# Mutating an antibody Fv against a Mesorhizobium DUF982 protein

The binder, an antibody Fv, covers a largely hydrophobic helical face of a DUF982 domain-containing protein from Mesorhizobium, along with neighbouring loops that carry polar and charged side chains. No design here has been made or assayed, so all structures and binding outcomes are computed.

Target: MMEAVFPSRTYLSSDDLDMLTRIFADHCQAFRIPAGPEQDDVARLIMVLFISGTDDADDIRAALTASRPVH

Starting Fv: VH: EVQLVESGGGLVQPGGSLRLSCAASGFTSDKGAMHWVRQAPGKGLEWVASINPRRGFTYYADSVKGRFTISADTSKNTAYLQMNSLRAEDTAVYYCARASDNIDIAGALLYWGQGTLVTVSS VL: DIQMTQSPSSLSASVGDRVTITCRASQSVSNYLAWYQQKPGKAPKLLIYSASKLQSGVPSRFSGSRSGTDFTLTISSLQPEDFATYYCQQMQVDDGLTVTFGQGTKVEIK

Predicted structure:
């Protein structure tokens, strides 16, 4: 079903899951990231940030943009 | 000034227990995950455990699952590693480490303590 | 689990040499790869984060790059203070958080 945008078995509240899912969708759409391995990497990146203590939505969005490959 | 200080290392017999502490100071936030990384004499770095202290998420390397417990006291900015059923292969310098408060440095361990030595020997 | 295979395990080089160290991931991983320098008796020091970004205060002779599952640390002109052991580190979430270090590369004076 809608089980696994995020590959972690860490328990997420429904509010946290909703927030992270929205951040994922918005980031992938804004940068036209194709489905498959590249989107999977975005999801993993989001989970590393969240687990590591970056759990404010604006901070996560900023970190995702900052971590994009250049050149 | 940002500082991590490990303590609690020492000599212990196989099967014994030891509790390590990592006291953090100088951080602008107490949200950051704390990590334990060990290094056996003459060997490489090996991740042991991590905790997100505010959310309570804990993760362990397979080599220590069921024997080690990571915990935190956010009021003291301190992480702990309770090590039970110790084995000779657990002999190592134990470092604590933490990411930067700067969100640009994701996935990396910027701050490290000096390490504390754990020796498991008869 | 993800394994990071560093090569070479050791190398000998002279001051001024260009040095290249490689980490290969055993499976597809995120861009969250870091490089550390460690000198005897000291804690590791962060050099590179996010595969290619230089940490503040680290000399510009250090650089990192990625090609697929291969990550490279380059020292463009080796200096006397660069003789140390270097580690790569990956942080990734699959079934849970996993932090993985390469086995290390010792850079020795020739």
């Amino acid at each position: 079903m809608m089980e696994a945008v995020f590959p972690s078995r860490t328990y997420l509240s429904s509010d946290d899951l909703d927030m992270l899912t929205r951040i994922f969708a918005d980031h992938c759409q804004a940068f036209r990231i194709p489905a498959g391995p590249e989107q999977d990497d975005v999801a993993r990146l989001i989970m590393v940030l969240f687990i590591s203590g970056t759990d404010d939505a604006d901070d996560i969005r900023a970190a995702l943009t900052a971590s994009r490959p250049v050149h | 000034e940002v500082q991590l200080v490990e303590s609690g290392g020492g000599l212990v017999q196989p099967g014994g227990s030891l509790r390590l502490s990592c006291a953090a100071s100088g951080f602008t936030s107490d949200k950051g995950a704390m990590h334990w990384v060990r290094q056996a004499p003459g060997k490489g770095l090996e991740w042991v455990a991590s905790i997100n202290p505010r959310r309570g998420f804990t993760y362990y390397a397979d080599s220590v699952k069921g024997r080690f417990t990571i915990s935190a006291d956010t009021s003291k900015n301190t992480a702990y590693l309770q090590m039970n059923s110790l084995r000779a292969e657990d002999t190592a310098v134990y470092y604590c480490a933490r990411a930067s408060d700067n969100i640009d440095i994701a996935g990396a361990l910027l701050y490290w303590g000096q390490g504390t030595l754990v020796t498991v020997s008869s | 689990d993800i394994q990071m295979t560093q090569s070479p395990s050791s190398l000998s080089a002279s001051v001024g040499d260009r040095v290249t160290i490689t980490c290969r991931a055993s499976q597809s991983v995120s861009n969250y790869l870091a490089w550390y320098q460690q000198k005897p008796g000291k804690a590791p020091k962060l050099l590179i984060y996010s595969a290619s970004k230089l940490q503040s205060g680290v000399p510009s002779r250090f650089s990192g790059s990625r090609s697929g599952t291969d990550f490279t640390l380059t020292i463009s002109s080796l200096q006397p203070e660069d003789f140390a052991t270097y580690y790569c580190q990956q942080m990734q979430v699959d079934d849970g958080l996993t932090v993985t270090f390469g086995q290390g590369t010792k850079v020795e004076i020739k």

H: and L: mark the binder's heavy and light chains, each numbered sequentially; unprefixed residues belong to the target. Each step mutates the template, the best design so far, and is judged against it.

## 1. H:F57S

In CDR-H2, H:Phe57 rests against Thr10, Phe50 and Ile51. Replacing it with serine is predicted to compromise binding. Serine only grazes Tyr11, and H:Tyr59 loses its hydrogen bond to Thr10. A new salt bridge between L:Arg66 and Asp41 apparently cannot make up for the missing ring.

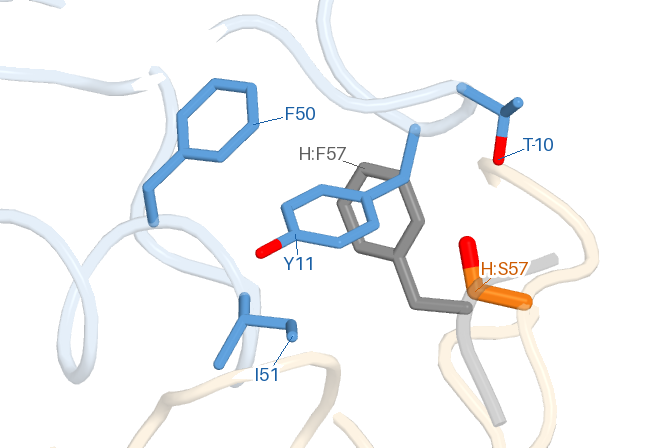
H:F57S beside Thr10, Tyr11, Phe50 and Ile51, with the old side chain gray, the new one orange and target residues blue. In every panel, a dashed line is a polar contact in that particular model; some don't hold up in repeat predictions, and the text doesn't count them.

## 2. L:S30K

L:Ser30, in CDR-L1, only brushes Asp41. Lysine here yields a looser binder in the prediction. It lies against Asp41 without forming a salt bridge, and L:Asp94 loses its backbone hydrogen bond to Ser8. These contacts do not clearly explain the decline.

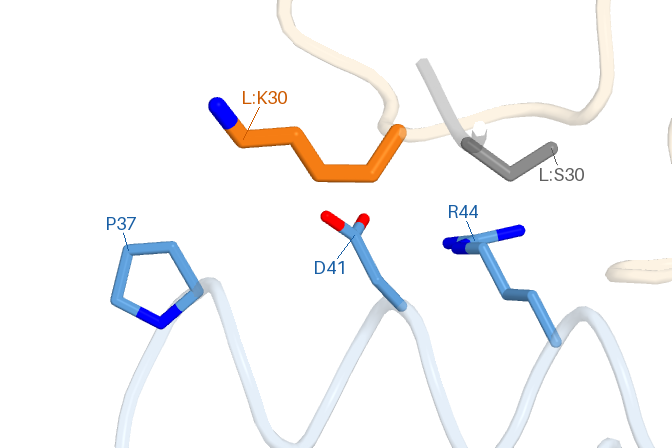
L:S30K near Pro37, Asp41 and Arg44.

## 3. H:R55Y

H:Arg55, in CDR-H2, forms salt bridges with Asp16 and Asp55 and leans on Phe50. Tyrosine is a predicted loss for binding. It keeps the Phe50 contact and hydrogen-bonds to Asp55, but a neutral hydroxyl is probably a poor substitute for a positive charge between carboxylates.

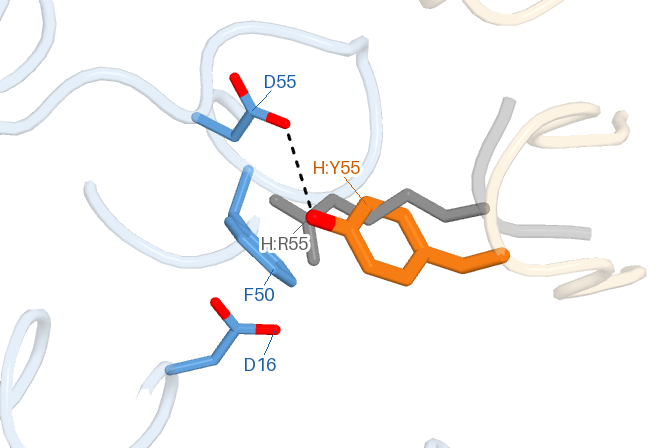
H:R55Y with Asp16, Phe50 and Asp55.

## 4. H:F57I

Consider isoleucine in place of H:Phe57, the ring against Thr10, Phe50 and Ile51. The mutation is expected to worsen binding. Like serine, isoleucine merely skims Tyr11, and the H:Tyr59 hydrogen bond to Thr10 disappears. Hydrophobicity alone seems insufficient without the ring's reach and flat face.

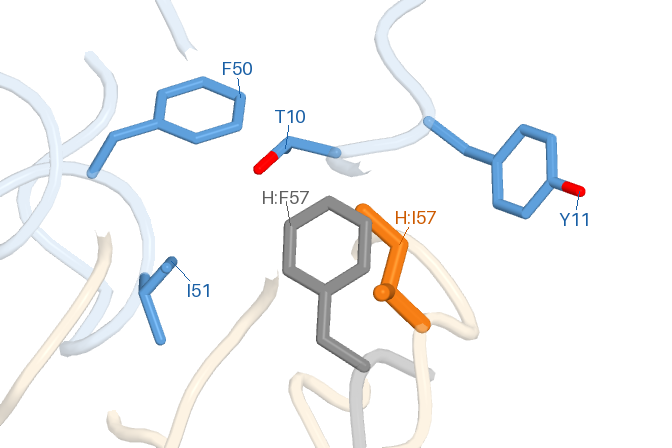
H:F57I with Thr10, Tyr11, Phe50 and Ile51.

## 5. L:G96D

This mutation puts aspartate at L:Gly96, which makes glancing contact with Ser8 from CDR-L3. Predicted affinity is essentially unaltered, and the template stands. L:Asp96 forms a salt bridge with Arg9 while L:Asp95 loses its own, so the mutation probably just exchanges one partner for another.

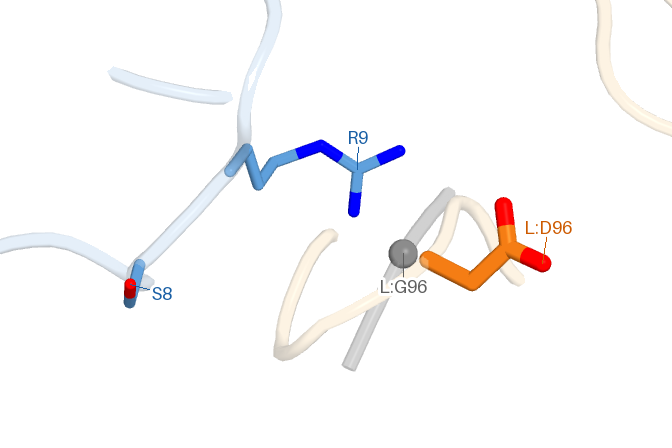
L:G96D beside Ser8 and Arg9.

## 6. L:V93Y

L:Val93, also in CDR-L3, touches Ser8, Met47, Val48 and Ile51. Taken on its own, tyrosine here appears to favor binding in the model, and it enters the template. The ring stays against Met47 and Ile51 and the residue hydrogen-bonds to Thr10, while L:Tyr32 gains contact with Ser67. Tyrosine plausibly suits this border between hydrophobic helix and polar loop. The bond between L:Asp94 and Ser8 is lost here too, suggesting that it is dispensable.

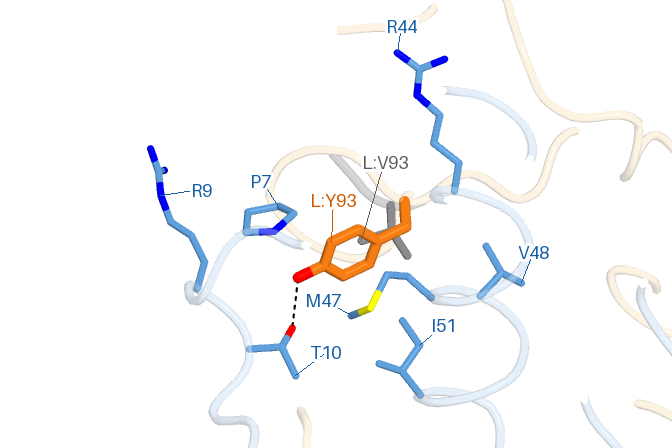
L:V93Y among Pro7, Arg9, Thr10, Arg44, Met47, Val48 and Ile51.

## 7. H:A99E

H:Ala99, in CDR-H3, has no lasting contact with the target. Glutamate is predicted to compromise binding severely. It scarcely reaches Ser52, while H:Lys31 leaves Gly53 and Asp55 for Asp59, and H:Phe57 loses Thr10. A larger, charged side chain with no partner may unsettle the surrounding loops.

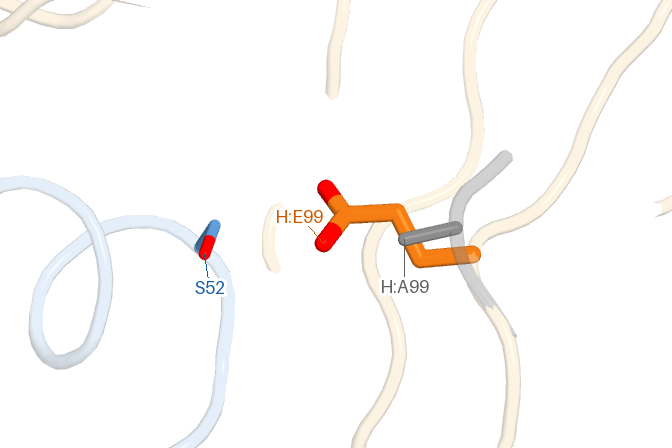
H:A99E near Ser52.

## 8. H:F57G

Glycine removes the side chain with which H:Phe57 covers Thr10, Phe50 and Ile51. This yields a much looser binder in the calculation. The position loses all stable contact, and L:Tyr93 loses its hydrogen bond to Thr10. As with serine and isoleucine, lost ring packing is the likely cause, perhaps compounded by a more flexible backbone.

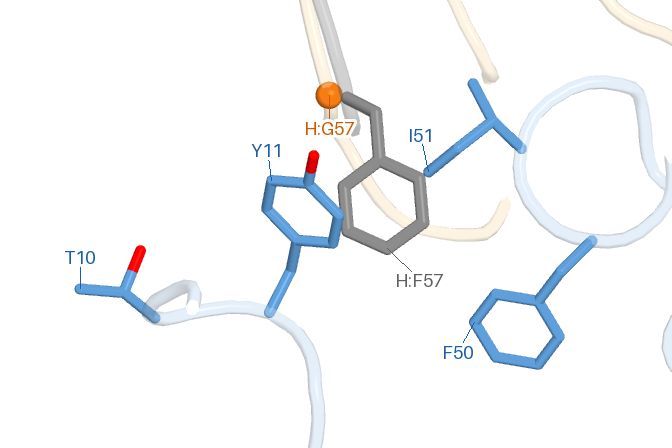
H:F57G with Thr10, Tyr11, Phe50 and Ile51.

## 9. H:N52R

H:Asn52, in CDR-H2, sits against Ile51 and hydrogen-bonds to its backbone. Arginine is a computed loss for binding. It bonds to the Phe50 backbone, touches Ile51 and Gly53, and forms a salt bridge with Asp55. However, H:Arg55 no longer packs against Asp55, nor H:Phe57 against Ile51, so the long side chain may crowd well-placed neighbours.

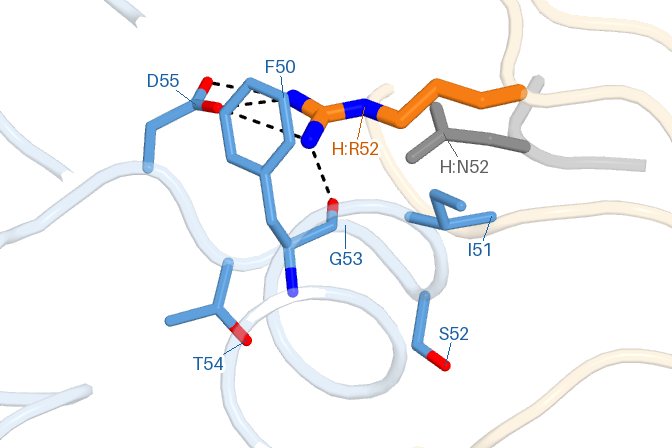
H:N52R beside Phe50, Ile51, Ser52, Gly53, Thr54 and Asp55.

## 10. L:Y32W

Consider tryptophan for L:Tyr32, which lies across Leu45, Val48, Leu49 and Ser67 from CDR-L1. It is expected to leave binding about the same, and tyrosine stays. The larger ring covers the same residues, which suggests that either aromatic serves. L:Asp94 loses its salt bridge to Arg44 at no evident net cost.

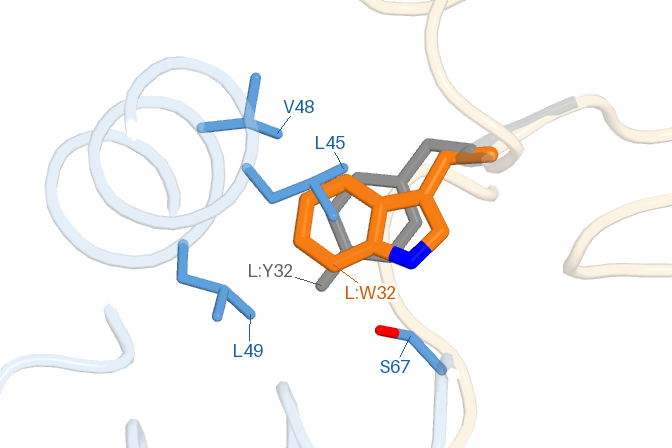
L:Y32W against Leu45, Val48, Leu49 and Ser67.

## 11. H:A106P

In the current template, H:Ala106 of CDR-H3 has only slight contact with Leu49. With proline, modelled affinity is about unchanged, so alanine is retained. Proline does settle against Leu49, but the added contact is perhaps too small to matter.

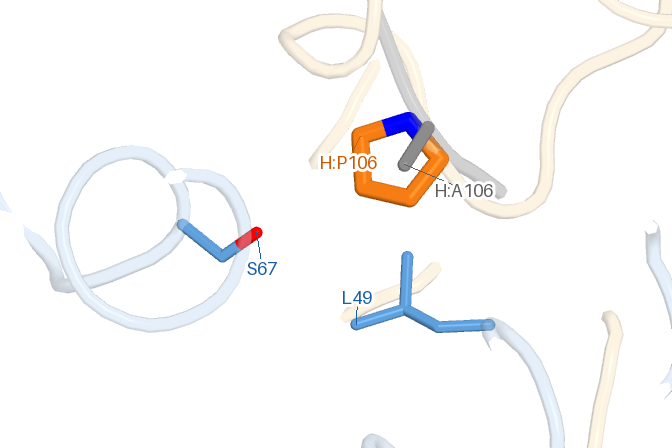
H:A106P near Leu49 and Ser67.

## 12. H:G32K

H:Gly32, in CDR-H1, just grazes Ser52. Lysine at this position is predicted to favor binding and is carried forward. It hydrogen-bonds to Thr54, although H:Lys31 gives up contact with Gly53. The long side chain probably helps by reaching a polar loop that glycine cannot, and its charge may complement the nearby aspartates.

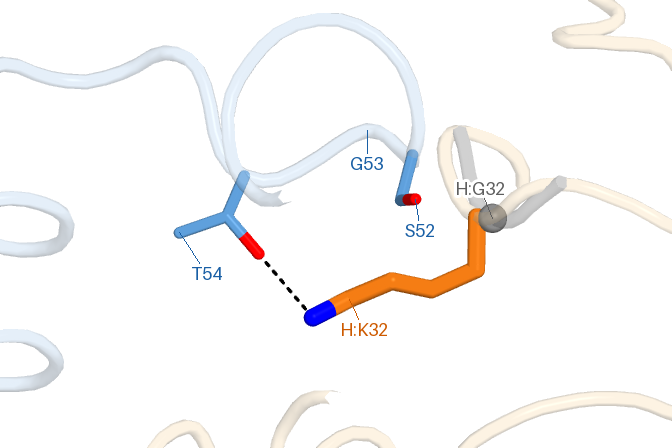
H:G32K beside Ser52, Gly53 and Thr54.

## 13. H:R55I

Isoleucine replaces H:Arg55, which bridges Asp16 and Asp55 while touching Phe50. The calculation indicates weaker binding. Isoleucine keeps only the Phe50 contact, and H:Phe57 loses its own contact with that residue. Together with the tyrosine variant, this suggests that the salt bridges matter and packing cannot replace them.

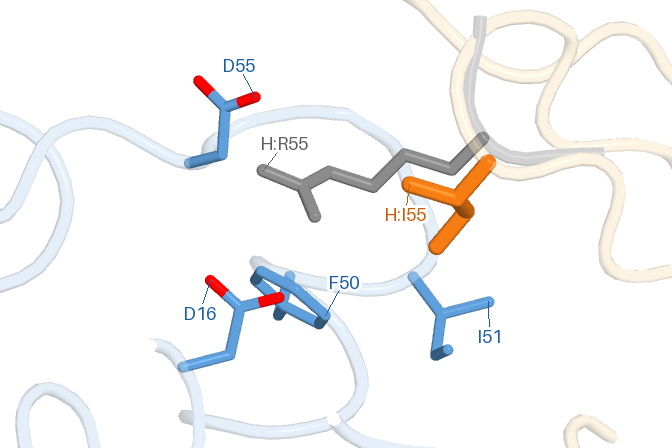
H:R55I with Asp16, Phe50, Ile51 and Asp55.

## 14. H:G107L

H:Gly107, in CDR-H3, makes no persistent contact with the target. Leucine yields a tighter binder in the prediction and joins the template. It packs against Leu49, and the Fv shifts on the target. L:Tyr32 leaves Val48 and Leu49 and hydrogen-bonds to the Ala63 backbone, L:Ser28 bonds to Asp41, and L:Asn31 trades a backbone hydrogen bond to Ser67 for packing. The gain may reflect both the leucine contact and this repositioning.

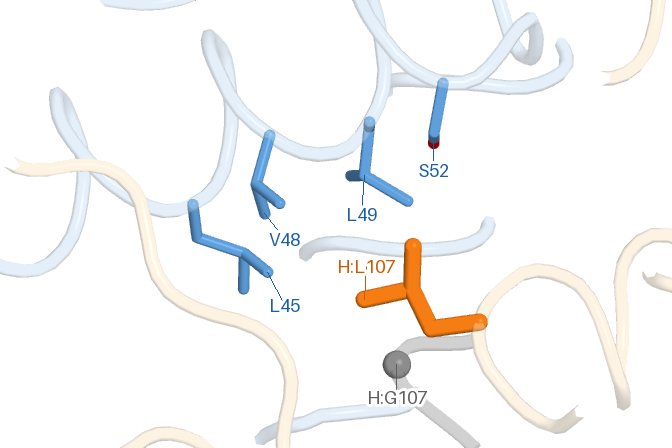
H:G107L with Leu45, Val48, Leu49 and Ser52.

## 15. H:N102D

H:Asn102, another CDR-H3 residue, has no regular partner on the target. Aspartate is a predicted non-event for binding and is not adopted. It also stays clear of the target, which probably explains why the added charge matters little.

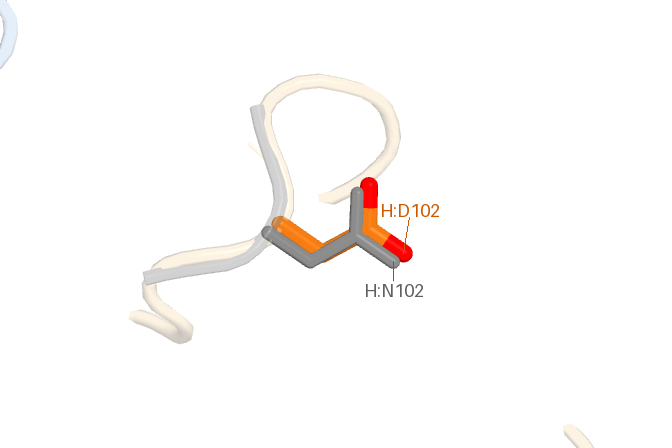
H:N102D, with no target residue close enough to be drawn.

## The resulting design and the target's preferences

The best design combines L:V93Y+H:G32K+H:G107L. It is predicted to bind far better than the starting Fv, with a confidently modelled interface.

Final Fv: VH: EVQLVESGGGLVQPGGSLRLSCAASGFTSDKKAMHWVRQAPGKGLEWVASINPRRGFTYYADSVKGRFTISADTSKNTAYLQMNSLRAEDTAVYYCARASDNIDIALALLYWGQGTLVTVSS VL: DIQMTQSPSSLSASVGDRVTITCRASQSVSNYLAWYQQKPGKAPKLLIYSASKLQSGVPSRFSGSRSGTDFTLTISSLQPEDFATYYCQQMQYDDGLTVTFGQGTKVEIK

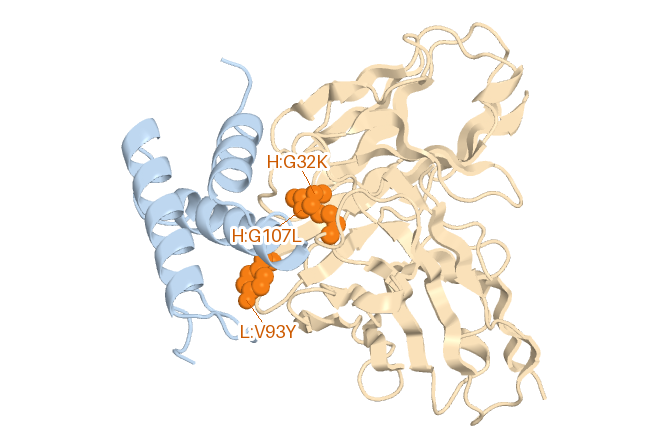
The final complex, with the target pale blue, the binder pale orange and side chains that differ from the start as orange spheres.

The predictions favor large side chains over the target's hydrophobic helix: phenylalanine at H:57 against Phe50 and Ile51, tyrosine at L:93 across Met47, Val48 and Ile51, and leucine at H:107 on Leu49. At L:32, over Leu45, tyrosine and tryptophan fare alike where compared.

At the helix's end and the following loop, they favor polar and basic residues. H:Asn52 bonds to the Ile51 backbone, H:Ala33 pairs its backbone with that of Ser52, H:Arg55 bridges Asp16 and Asp55, and H:Lys31 also engages Asp55. Lysine is preferred to glycine at H:32, though in the final model it rests on Gly53 without the Thr54 bond.

They disfavor shrinking H:Phe57, removing the charge of H:Arg55, and placing glutamate at H:99. Nearby target acids do not guarantee that a positive charge helps, since arginine at H:52 and lysine at L:30 both weaken predicted binding. A new contact is worth weighing against whatever it displaces.